# A nanobody against the ribonuclease P protein component

The target is the ribonuclease P protein component from Planctomycetia: MTDNRFPPQRRLRSREDFAIFYADHLHAADEVLVLLARRNGRDVTRLGLSVSRKVGNAVERNRWKRRLREVFRQCQADLPPGLDLVIRPRKGAACDYHAIRRSLLPLVRRAARKLQHASK

The starting binder is a nanobody: EVQLVESGGGLVQPGGSLRLSCAASGFTSSPPVMAWFRQAPGKEREFVAESILGGSISYGASVVGRFTMSRDDSKNTVYLQMNSLRAEDTAVYYCAALYFDDSDLVRLYWGQGTLVTVSS

Residues are numbered sequentially along each chain, not by an antibody scheme. All structures and binding outcomes here come from computation rather than measurement.

## The site

The target's strands present hydrophobic Val34, Leu36 and Val86, flanked by Arg38 and Arg88. The binder covers this surface with Pro32 from CDR1, Ile52 and Leu53 from CDR2, and Phe100 from CDR3, while its Glu50 and Asp104 pair with the arginines. Each variant is made from and compared with the template, the best binder so far.

## Leu98Tyr and Leu108Gln

Tyrosine in place of Leu98, with glutamine in place of Leu108, is predicted to be unfavorable for binding. Both CDR3 leucines lie against target Phe21 in the template. The variant has no reliable pose, perhaps because polar groups suit this aromatic contact poorly.

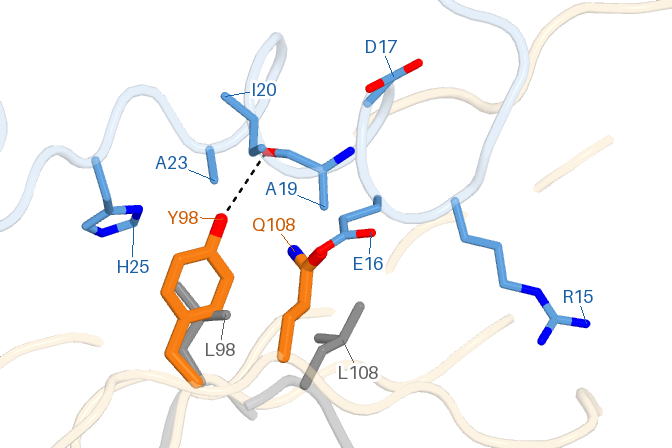
Leu98Tyr and Leu108Gln near target Asp17 and Ile20, with old side chains gray, new ones orange and target residues blue. Here and below, any dashes link polar atoms that lie close in one sampled model; a bond that most other predictions lack is treated as absent in the text.

## Thr28Arg and Arg107Tyr

Relative to the template, arginine in place of Thr28 and tyrosine in place of Arg107 sharply lower predicted affinity. In CDR1, Thr28 hydrogen-bonds to target Ser52 and the Arg53 backbone, whereas binder Arg107 in CDR3 has no steady partner. The variant cannot be placed with confidence; a long cation may fit badly beside target Arg53.

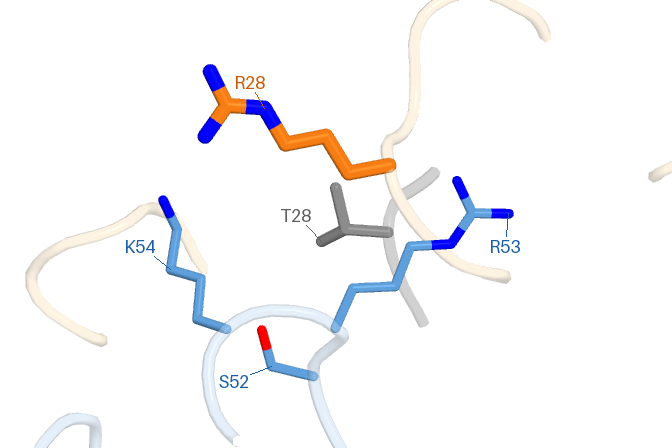
Thr28Arg with target Ser52, Arg53 and Lys54.

## Gly55Lys, Ile57Asp and Phe100Asp

This variant has lysine in place of Gly55 and aspartates in place of Ile57 and Phe100. It is predicted to bind far more weakly than the template. Binder Gly55 and Ile57 make little or no contact, but Phe100 rests on target Val34, Leu36 and Arg88. Losing that ring could explain why no dependable pose emerges, though the replacements are not separated.

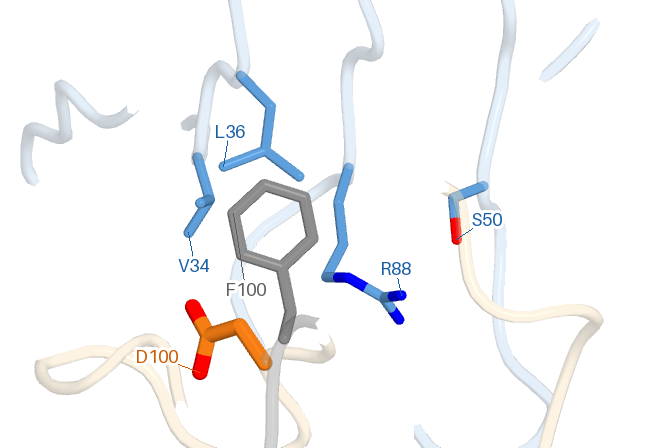
Phe100Asp with target Val34, Leu36 and Arg88.

## Arg107Tyr

With tyrosine in place of Arg107 alone, computed binding strength is lower than for the template. The pose becomes uncertain although the arginine has no steady contact to lose, so the contacts offer no explanation. The larger drop when Arg28 is also present suggests that it does harm of its own.

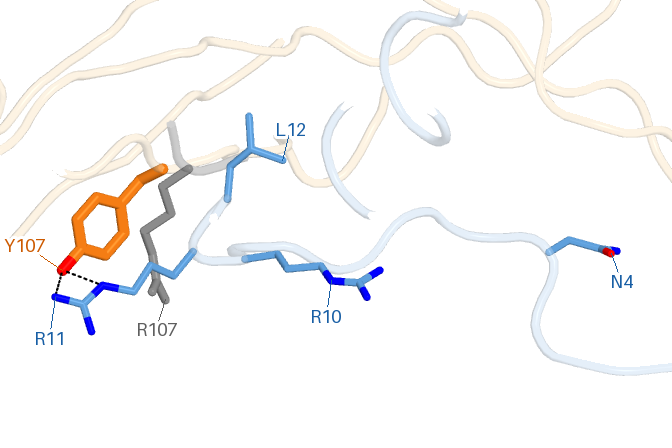
Arg107Tyr with target Arg10, Arg11 and Leu12.

## Glu50Pro, Leu53Ile and Phe100Lys

The variant with proline in place of Glu50, isoleucine in place of Leu53 and lysine in place of Phe100 is expected to bind much less tightly than the template. No reliable complex results. Proline cannot keep the salt bridge to target Arg38, isoleucine reshapes the side chain facing target Ser50 and Val86, and lysine would bring like charge toward target Arg88. Any of these may contribute.

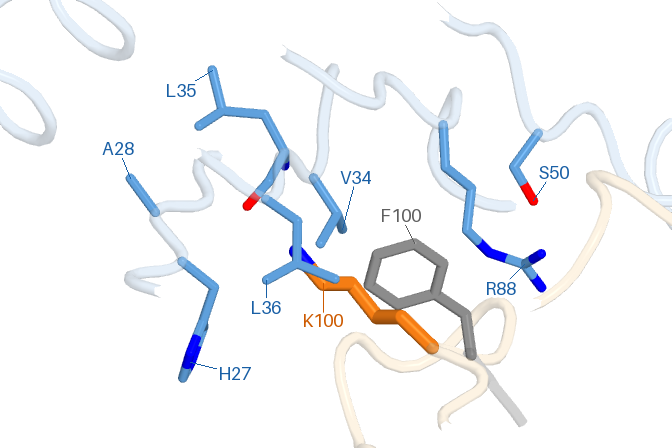
Phe100Lys laid onto the template's pose, with target Val34, Leu36 and Arg88.

## Gly54Asp

Aspartate in place of Gly54 is modelled as unfavorable for binding. This CDR2 glycine only grazes target Arg46, Leu47 and Gly48, and the variant's placement is unresolved. The loop may need glycine's small size or backbone freedom.

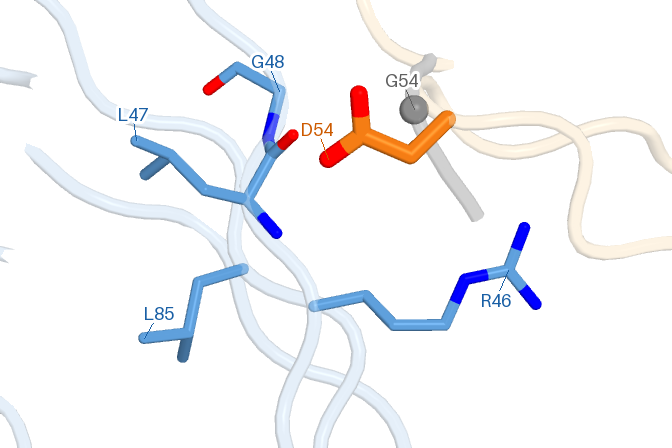
Gly54Asp laid onto the template's pose, with target Arg46, Leu47 and Gly48.

## Leu53Phe and Leu108Tyr

Against the template, phenylalanine in place of Leu53 and tyrosine in place of Leu108 lower predicted affinity. Position 53 moves from target Ser50 and Val86 to Leu49, and position 108 from target Asp17 and Phe21 to Phe18 and Tyr22. Both rings find partners, but the binder shifts, and hydrogen bonds gained elsewhere apparently fail to offset losses in CDR1.

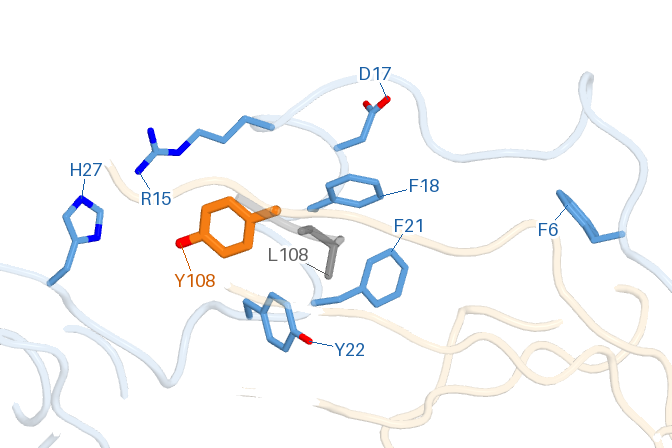
Leu108Tyr with target Phe18, Phe21 and Tyr22.

## Phe27Lys

Here lysine stands in place of Phe27. This binder is predicted to bind about as strongly as the template, which is retained. The pose shifts and CDR1 loses its backbone hydrogen bonds to target Arg53, while binder Asp102 and Asp104 engage target Lys54, possibly in compensation.

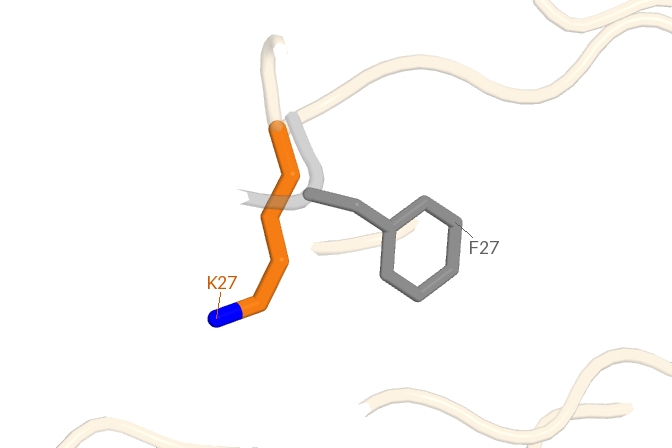
Phe27Lys, with no target residue near enough to be drawn.

## Leu98Phe and Leu108Ile

With phenylalanine in place of Leu98 and isoleucine in place of Leu108, modelled binding strength falls below the template's. The leucines' packing around target Phe21 gives way to an uncertain pose. Both replacements are hydrophobic, so shape may matter at one or both positions.

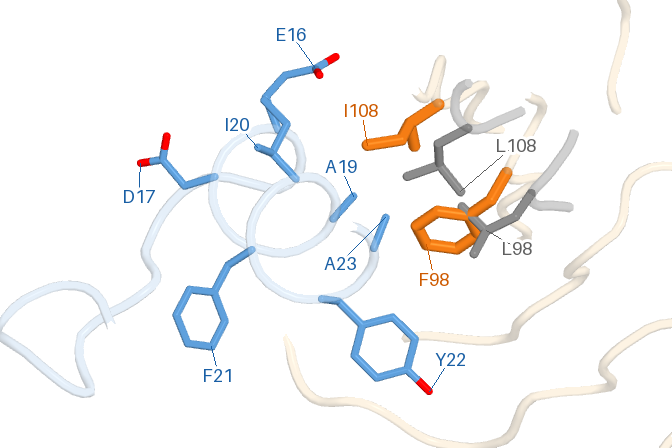
Leu98Phe and Leu108Ile with target Asp17, Phe21 and Tyr22.

## Ser58Gln

Taken alone, glutamine in place of Ser58 is expected to give tighter binding than the template. This CDR2 serine hydrogen-bonds to target Arg38; the longer glutamine lies along that arginine and bonds to the backbone of target Arg39. The extra reach seems to outweigh contacts lost by binder Thr28 and Ser29. This variant becomes the template.

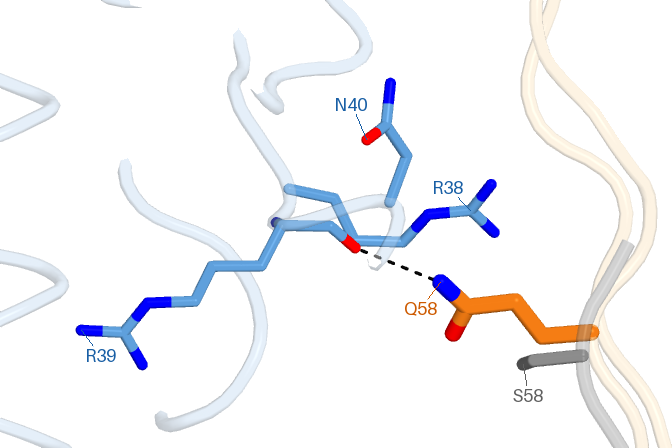
Ser58Gln with target Arg38, Arg39 and Asn40.

## Ser30Leu, Val33Pro and Gly54Arg

Leucine in place of Ser30, proline in place of Val33 and arginine in place of Gly54 are together predicted to be unfavorable for binding. Pro33 settles on target Leu36, while positions 30 and 54 remain marginal contacts. The shifted pose pulls binder Pro32 off target Leu36 and Val86 and brings binder Arg45 near target Arg15, both plausible costs.

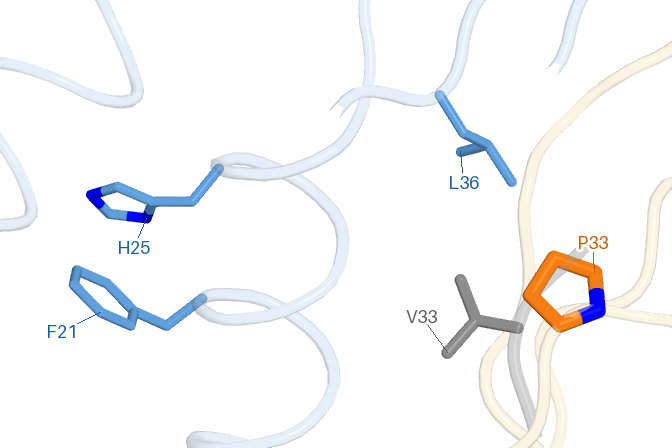
Val33Pro with target Phe21, His25 and Leu36.

## Ser56Gln and Gln58Asp

With the template as baseline, glutamine in place of Ser56 and aspartate in place of Gln58 lower computed affinity. Gln56 adds a hydrogen bond to target Arg42, and Asp58 forms a salt bridge with target Arg38. These gains may be worth less than the packing and backbone hydrogen bond that Gln58 supplies.

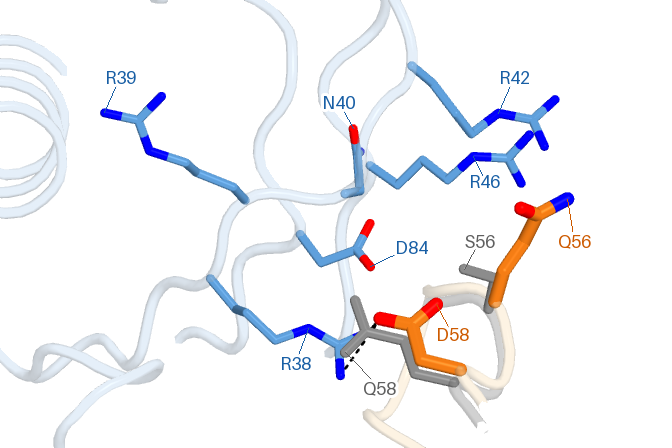
Ser56Gln and Gln58Asp with target Arg38, Arg39 and Arg42.

## Leu98Ile

This variant carries isoleucine in place of Leu98. It is predicted to bind about as strongly as the template and is not carried forward. The isomer keeps target Phe21 and His25 but releases Tyr22 and Leu36, and binder Val106 takes up the Tyr22 contact.

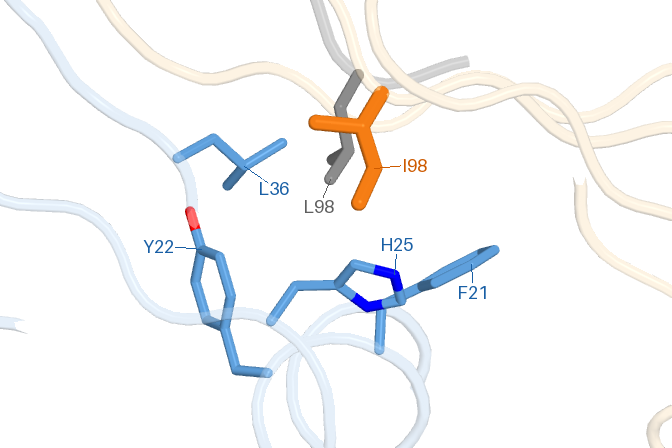
Leu98Ile with target Phe21, Tyr22, His25 and Leu36.

## Ile52Phe, Leu53Phe and Gly55Phe

With phenylalanines in place of Ile52, Leu53 and Gly55, predicted binding strength is higher than for the template. Phe52 keeps target Arg38, Asp84 and Val86 and adds Leu36 and Ala37. Phe53 extends from target Val86 to Gly48 and Leu49. Phe55 covers target Arg46, Leu47, Gly48 and Asp84, a patch that glycine hardly reaches.

The binder shifts, and its Ala35 and Leu98 leave target Phe21. Broad, flat rings probably suit the exposed strands, though no single ring can be credited here. All three enter the template.

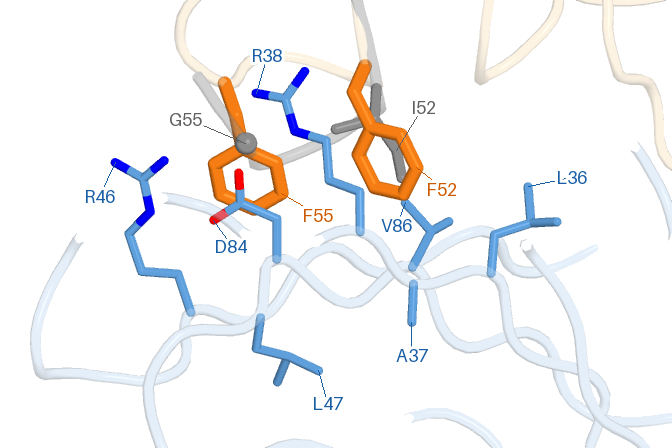
Ile52Phe and Gly55Phe with target Leu36, Arg38, Arg46, Asp84 and Val86.

## Phe55Gly and Gln58Ser

The variant with glycine in place of Phe55 and serine in place of Gln58 is expected to bind far less tightly than the template. Position 55 loses its hold on the target, and Ser58 bonds to target Arg38 without reaching Arg39. As the pose shifts, binder Ser56 also loses its backbone hydrogen bond, suggesting that this stretch of CDR2 loosens as a unit.

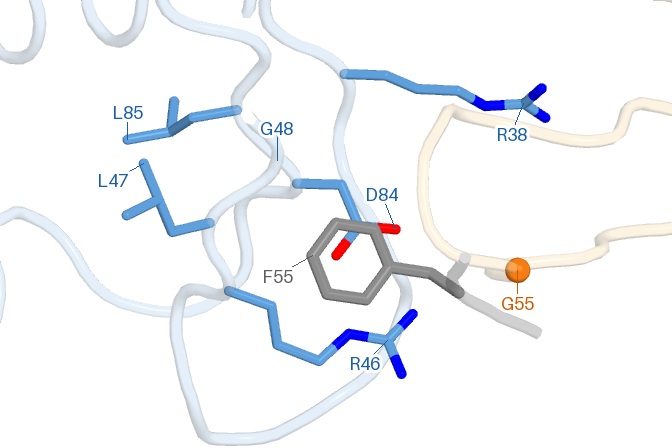
Phe55Gly with target Arg46, Leu47, Gly48 and Asp84.

## Pro32Phe and Asp101Glu

Phenylalanine in place of Pro32, with glutamate in place of Asp101, is computed to be strongly unfavorable for binding. Phe32 spreads beyond target Leu36 to Val34, Val86 and Arg88, while Glu101 loses the aspartate's faint contacts. Binder Phe100 and Asp104 both part from target Arg88, so the new ring may gain its surface at the expense of CDR3.

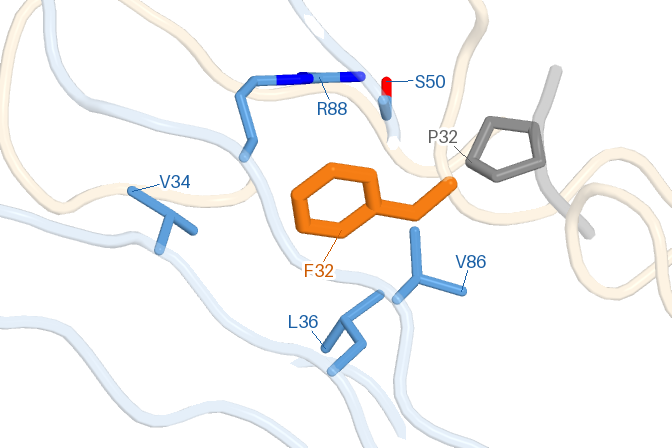
Pro32Phe with target Val34, Leu36, Val86 and Arg88.

## Val33Ile

Relative to the template, isoleucine in place of Val33 lowers predicted affinity. This CDR1 valine only brushes target Tyr22 and Leu36, whereas isoleucine packs against Leu36. The contacts do not explain the loss.

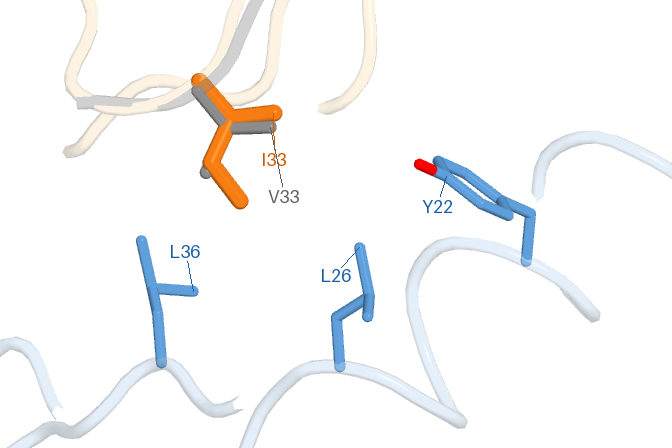
Val33Ile with target Tyr22, Leu26 and Leu36.

## Ser29Glu and Ser56Asp

This variant has glutamate in place of Ser29 and aspartate in place of Ser56. It is predicted to bind more strongly than the template. Where Ser29 has no steady partner, Glu29 forms a salt bridge with target Arg88. Asp56 keeps the backbone hydrogen bond to target Arg38 and pairs with target Arg42 and Arg46. Matching the site's positive rim is the likely benefit, and both acids join the template.

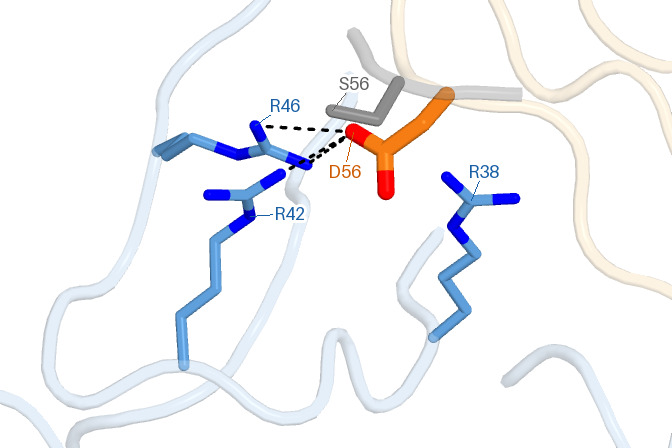
Ser56Asp with target Arg38, Arg42 and Arg46.

## Phe55Gly

With glycine in place of Phe55 alone, modelled binding strength is lower than for the template. Packing against target Arg46, Leu47 and Asp84 dwindles to glancing contact. This isolates the ring and indicates that it contributes in its own right, so Phe55 stays.

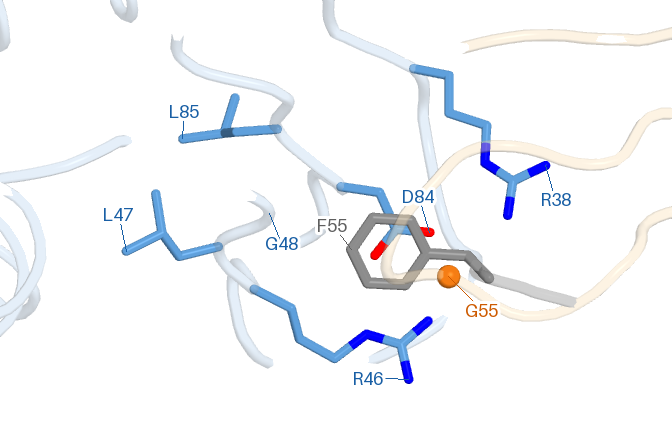
Phe55Gly with target Arg38, Arg46, Leu47 and Asp84.

## The resulting binder

The best design overall is: EVQLVESGGGLVQPGGSLRLSCAASGFTESPPVMAWFRQAPGKEREFVAESFFGFDIQYGASVVGRFTMSRDDSKNTVYLQMNSLRAEDTAVYYCAALYFDDSDLVRLYWGQGTLVTVSS

It carries Glu29, Phe52, Phe53, Phe55, Asp56 and Gln58. Its interface is modelled with confidence, and its predicted binding is far better than that of the starting nanobody.

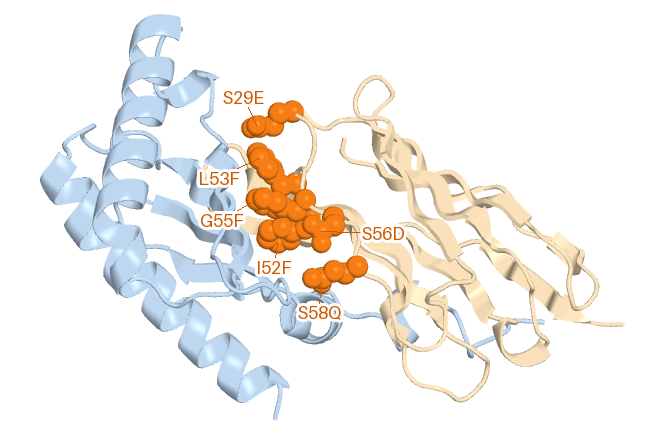
The final complex, with the target pale blue, the binder pale orange and the replaced side chains as orange spheres.

## What the target wants

The predictions favor aromatic cover of the target's strands, bordered by acids. In CDR2, this means phenylalanines at 52, 53 and 55, spanning target Leu36, Val86 and Arg46 to Leu49, and a glutamine at 58 long enough to reach the target Arg39 backbone. Single replacements support Phe55 and Gln58; the other gains are established only in combination. Binder Pro32 and Phe100 add to the hydrophobic contact at target Leu36.

Around the rim, the favored design pairs binder Glu29 and Asp104 with target Arg88, binder Glu50 with target Arg38, and binder Asp56 with target Arg42 and Arg46. Placement matters, since variants with aspartate at 54 or 58 fare worse.

The predictions argue against replacing binder Gly54, enlarging Val33 to isoleucine or putting tyrosine at 107. Combined replacements also caution against charge at 100, arginine at 28, a bulky ring at 32, and changing Leu98 and Leu108 together. An added contact is no guarantee of better predicted binding, particularly if it draws CDR3 away from target Arg88.